Engineer: A tryptophan on a loop stands out at this site on the MmcQ/YjbR family DNA-binding protein from Xanthomonadaceae.

The target is: MPARPKVDEKTLRGWMEGWPGVGTDVKWGNDLCFLVAGKMFCVHCLDGAGKGSLSFKVEDARFLELTDRPGFVPAPYLARAHWVKLDDPSALARAELQALLRRAYELILARLPKKTQRELAG

The starting minibinder is: GSEEENELLEDLFEQFMDIAQEILKKFIKYGGGSEESEKAIKRAFRRAFEPLMEKYKLPEDAKEILKKQAESQLEYVIREVRKEREKRQ

Modelled complex:
């Protein structure tokens, strides 16, 4: 059985850096944060105990469903804000993972000032 | 929680990450991983995080979660400063 390719820093940047308003920042020396207009929506652990994991925002209605699935847990700190942590992103089909990350981006984008949202749309 | 509480928690988490990164950068660049440097790191974390916890008037369970993250980040910073000292040997 072929192993699924890793979802690494290069892959994540390739998927998301082209999205309107997306920037990145490495925090704590080992967390790659993806931000839209300065507000984070996804955190990728580059090193340490959680290396390879993704934490990201999900819809309130999906939080319990997702954290009930193997490989998903409530994100440390941010569970109350309905962030989840996916321990091994390669365990998900890529289309599903990309859809979840796109949704995280959209949830945070929708909270930006409407002027900012219009500027990014256009 | 409420959307306002969620946004607050997200902002505080980001601020904790920024503070930890700033402290790490300073102590790697200038401090070099001595015992005095580690004491100074602990003091810097306390001085930065305690007022932040007061400012936002969070529920007690949210405060406890953030305190645990601050302690975890402190341990991470100390470990990275030690690693940098060992590389310089």
């Amino acid at each position: 059985m072929p192993a699924r390719p890793k979802v690494d820093e290069k892959t994540l940047r390739g998927w998301m850096e082209g999205w309107p308003g997306v920037g990145t920042d490495v925090k704590w020396g080992n967390d790659l944060c993806f931000l839209v207009a300065g507000k984070m929506f996804c955190v990728h652990c580059l090193d340490g105990a959680g290396k390879g994991s993704l934490s990201f925002k999900v819809e309130d209605a999906r939080f319990l469903e997702l954290t009930d699935r193997p490989g998903f847990v409530p994100a440390p700190y941010l569970a109350r804000a309905h962030w989840v942590k996916l321990d091994d992103p390669s365990a998900l089909a890529r289309a599903e993972l990309q859809a979840l990350l796109r949704r995280a981006y959209e949830l945070i984008l929708a909270r930006l000032p409407k002027k900012t949202q219009r500027e990014l749309a256009g | 929680g409420s959307e306002e509480e969620n946004e607050l928690l997200e902002d505080l988490f980001e601020q904790f990450m920024d503070i930890a990164q700033e402290i790490l950068k300073k102590f790697i660049k200038y401090g070099g991983g001595s015992e005095e440097s580690e004491k100074a790191i602990k003091r810097a974390f306390r001085r930065a995080f305690e007022p932040l916890m007061e400012k936002y008037k969070l529920p007690e369970d949210a405060k406890e979660i953030l305190k645990k993250q601050a302690e975890s980040q402190l341990e991470y910073v100390i470990r990275e400063v030690r690693k940098e000292r060992e590389k310089r040997q």

How do they meet?

Analyst: That tryptophan, the target's W28, lies against binder helices 1 and 3. Those helices also cover the target's Y77, while acidic residues on helix 1 pair with its K39, K57 and R111. Every structure and binding effect here comes from a model's prediction, not from measurement.

Engineer: What does F to M at position 13, in helix 1, do?

Analyst: Predicted binding is about unchanged, so the baseline stays. Binder F13 rests against the target's W28, M40, Y77 and L78. The mutant cannot be placed reliably, so whether methionine fills that space is uncertain.

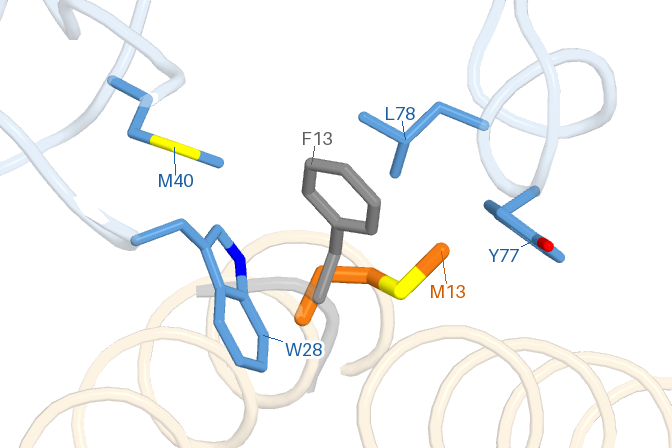
F to M at position 13 near target W28, M40, Y77 and L78, with the old side chain gray, the new one orange and target residues blue. Here and below, any dashes link polar atoms that lie close in one sampled model; the text follows the consensus of the predictions, so the two can differ.

Engineer: And Q to L at position 73, in helix 3?

Analyst: Predicted binding is much stronger, and this becomes the baseline. Both side chains touch the target's W28, but leucine may suit the ring better than a polar amide does. Binder E14 also gains a salt bridge to target K27.

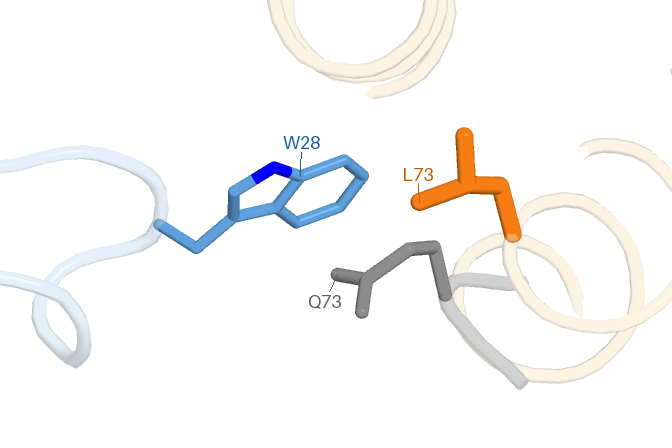
Q to L at position 73 beside target W28.

Engineer: What about F to M at position 13 on this baseline?

Analyst: It is strongly disfavored by the calculation, with no dependable pose. A flexible methionine probably cannot replace the broad ring against target M40, Y77 and L78. The weaker starting design may have masked that cost.

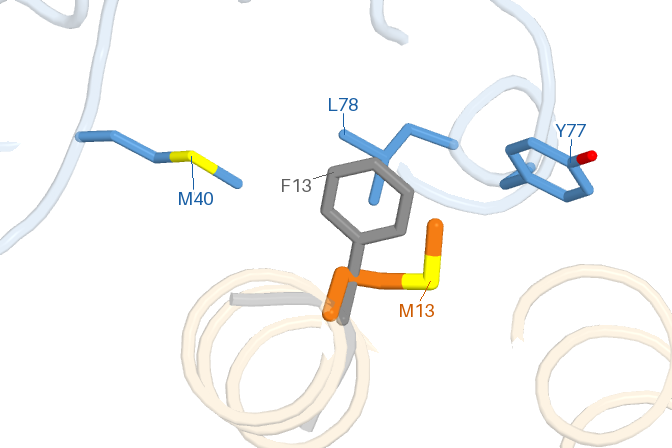
F to M at position 13 near target M40, Y77 and L78.

Engineer: Take E to D at position 3, E to K at position 10 and E to L at position 14.

Analyst: Predicted binding is greatly reduced, and the pose is unresolved. In the baseline, binder E10 pairs with target K57 and R111 and hydrogen-bonds to W83, so lysine there plausibly meets repulsion. But binder E3 and E14 also form salt bridges, so the blame cannot be assigned.

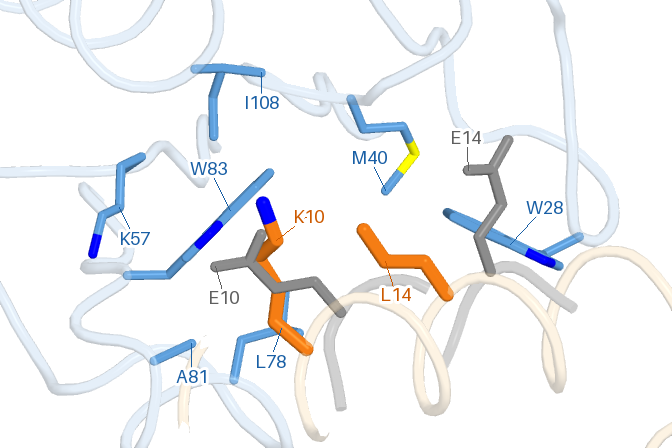
E to K at position 10 and E to L at position 14, with target residues including M40, K57 and W83.

Engineer: How about E to R at position 5, L to R at position 9 and Q to F at position 21?

Analyst: The set is predicted to be tolerated, without displacing the baseline. The pose shifts and binder position 5 loses its salt bridge to target R80. Binder F21 lies against target W28 and G29, giving up glutamine's backbone hydrogen bond. Gains and losses may cancel.

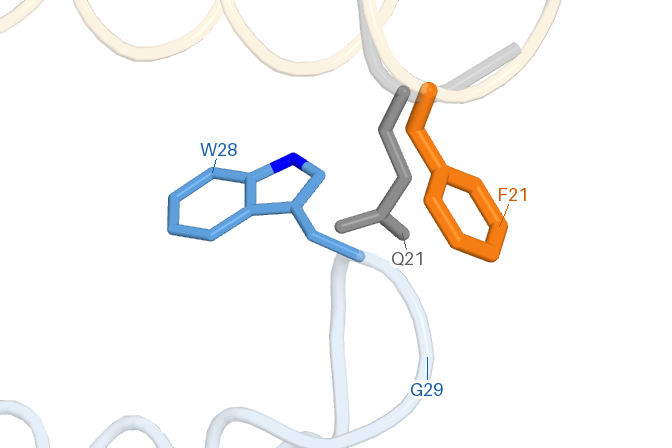
Q to F at position 21 near target W28 and G29, with the old binder laid onto the new pose.

Engineer: K to P at position 68?

Analyst: That mutant underperforms in silico. Either residue only grazes the target's Y77, so contacts explain little. Proline probably strains helix 3.

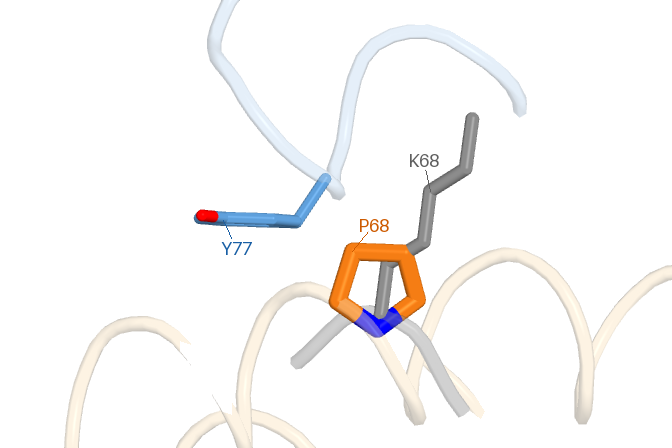
K to P at position 68 near target Y77.

Engineer: D to E at position 11?

Analyst: Predicted binding is weaker. Binder D11 forms a salt bridge with target K39, which glutamate scarcely reaches, and binder E14 loses target K27. The charge is the same, so the extra length seems to misplace it.

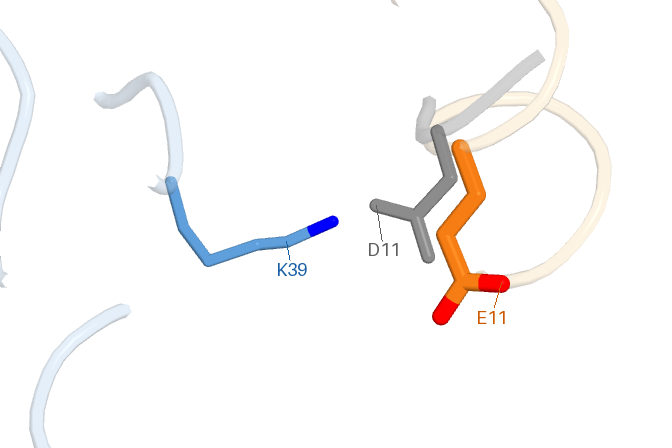
D to E at position 11 beside target K39.

Engineer: L to P at position 73?

Analyst: This is predicted to be severely damaging, and no trustworthy pose emerges. Proline removes the leucine lying against target W28 and, lacking a backbone NH, likely disrupts the helix.

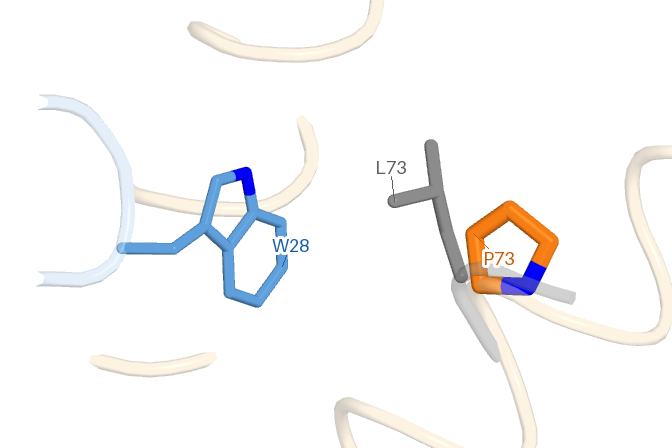
L to P at position 73 near target W28, with the mutant laid onto the earlier design's pose.

Engineer: Consider E to N at position 5, A to E at position 20 and I to V at position 65.

Analyst: Predicted binding is essentially unchanged, and the baseline holds. Binder N5 and E20 make no lasting target contact, and V65 retreats from target Y77 and R80. New packing of binder F13 and E14 on target W28 may compensate.

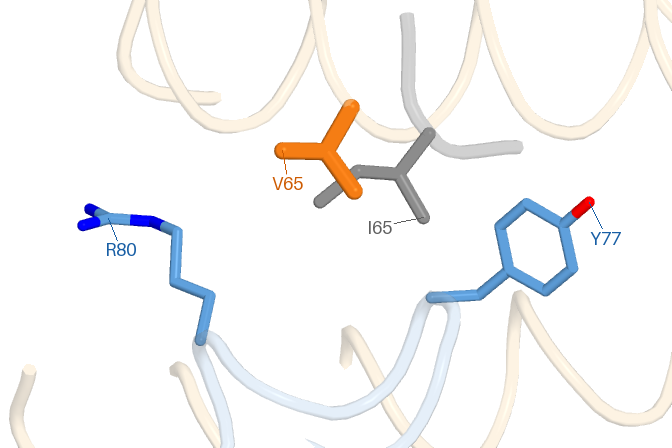
I to V at position 65 near target Y77 and R80.

Engineer: What follows from N to E at position 6?

Analyst: Predicted binding is improved, making this the baseline. Asparagine's hydrogen bonds to target R80 give way to a salt bridge with K57 and a hydrogen bond to H82. These apparently outweigh the nearby negative charge of target D60.

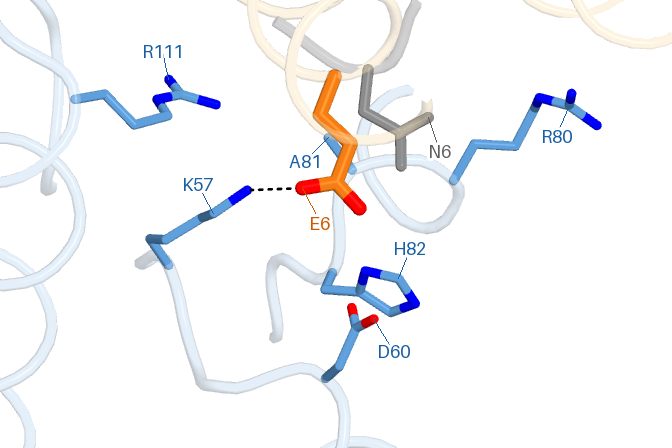
N to E at position 6 among target K57, D60, R80, A81, H82 and R111.

Engineer: Q to I at position 69, in helix 3?

Analyst: The calculation disfavors it. Both residues lie against target Y77, so extra hydrophobicity apparently buys nothing here. Binder E14 and Q21 lose packing on target K27 and W28 respectively, though the cause is unclear.

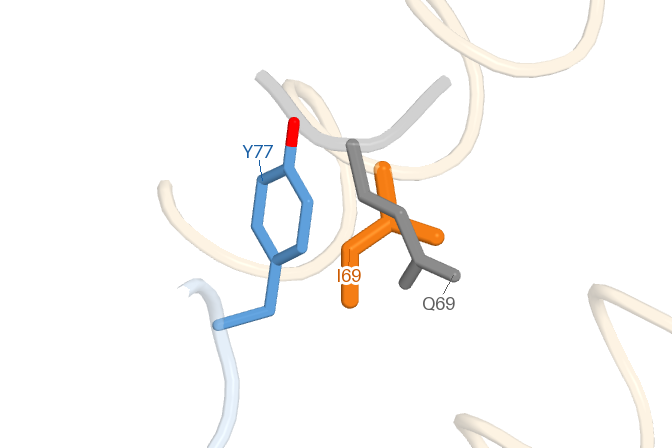
Q to I at position 69 beside target Y77.

Engineer: Now E to T at position 14, L to M at position 24 and L to K at position 73.

Analyst: This mutant outperforms the baseline in silico and replaces it. Binder L73 no longer holds a steady contact in the outgoing baseline, whereas K73 lies along target W28, hydrogen-bonds to N30 and pairs with D31. Binder T14 gives up the salt bridge to target K27 but avoids repulsion from D25, and M24 keeps touching W28. No substitution earns the credit alone.

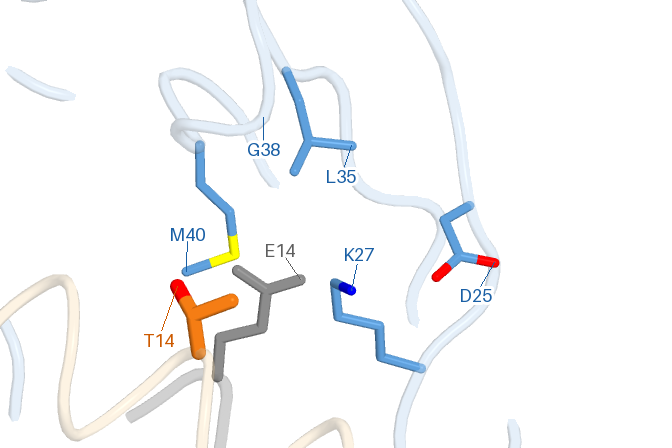
E to T at position 14, with target residues including D25, K27 and M40.

Engineer: Y to M at position 76?

Analyst: Predicted binding is reduced. Binder Y76 covers target N30, D47 and G48 and hydrogen-bonds to D47. Methionine keeps only N30, suggesting that the ring's reach and its hydroxyl matter.

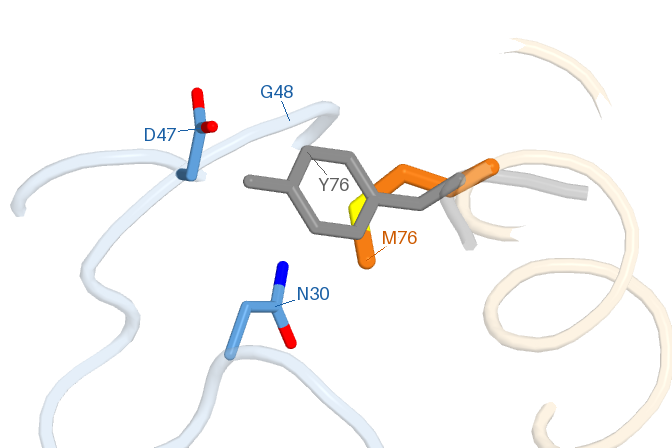
Y to M at position 76 near target N30, D47 and G48.

Engineer: K to R at position 73?

Analyst: Predicted binding is far weaker. Arginine retains target W28 and the D31 salt bridge but loses the hydrogen bond to N30. Its bulkier tip may fit poorly, though the contacts hardly explain so large a drop.

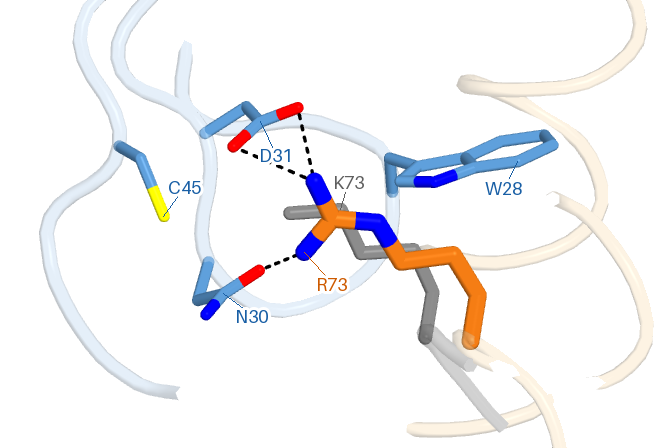
K to R at position 73 near target W28, N30 and D31.

Engineer: What of E to W at position 7, F to W at position 13 and Q to V at position 69?

Analyst: Together they underperform badly in silico. Binder W7 trades a salt bridge to target K39 for packing, and V69 loses a hydrogen bond to the backbone of target Y77. Binder W13 still occupies the hydrophobic patch but may crowd it. Their separate costs are unknown.

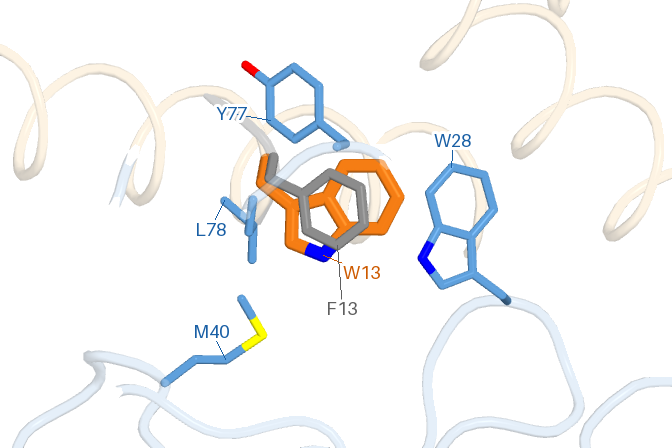
F to W at position 13 among target W28, M40, Y77 and L78.

Engineer: And E to D at position 7, A to G at position 20 and S to E at position 72?

Analyst: The combination is predicted to be advantageous and becomes the baseline. Binder D7 pairs with target R111 as well as K39, and E10 takes over from D11 at K39. Binder G20 only brushes target W28, perhaps making room for binder F16's new backbone hydrogen bond to it. Binder E72 has no stable target contact. Any of these could contribute.

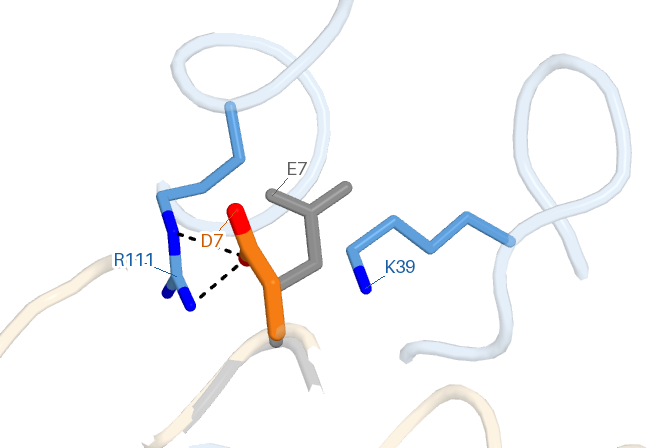
E to D at position 7 beside target K39 and R111.

Engineer: Take E to K at position 6, L to N at position 58 and Q to I at position 69.

Analyst: The calculation heavily disfavors this mutant. The pose shifts, and binder K6 pairs with target D60 but forfeits K57, R111 and H82. Binder N58, in a loop, loses leucine's packing on target Y77, and I69 makes no persistent contact. The charge reversal is a suspect, but is not isolated.

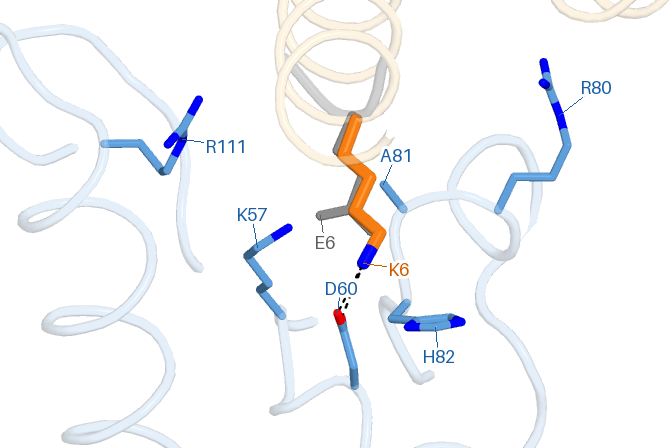
E to K at position 6 among target K57, D60, R80, A81, H82 and R111.

Engineer: Which design comes out best?

Analyst: The one carrying E6, D7, T14, G20, M24, E72 and K73. Its predicted binding is far stronger than the start's, and its modelled interface is confident.

Its sequence is: GSEEEEDLLEDLFTQFMDIGQEIMKKFIKYGGGSEESEKAIKRAFRRAFEPLMEKYKLPEDAKEILKKQAEEKLEYVIREVRKEREKRQ

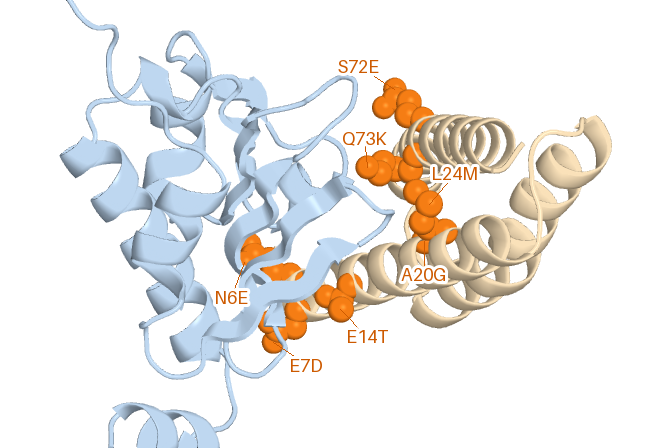
The final complex, with the target pale blue, the binder pale orange and side chains that differ from the start as orange spheres.

Engineer: So what does this target want from a binder?

Analyst: The predictions favor acidic residues at binder positions 6, 7 and 10, facing target K39, K57 and R111, and phenylalanine at 13 against M40, Y77 and L78. They favor surrounding target W28 with nonpolar surface, supplied by binder F16, M17, M24, F45, L74 and V77. Lysine at binder position 73 adds reach to target N30 and D31, and tyrosine at 76 reaches D47.

They disfavor proline at positions 68 and 73 and isoleucine at 69, and, on evidence from combined substitutions, lysine at 6 or 10. Even conservative swaps, to methionine at 13, glutamate at 11 or arginine at 73, can weaken predicted binding, so shape appears to matter alongside charge.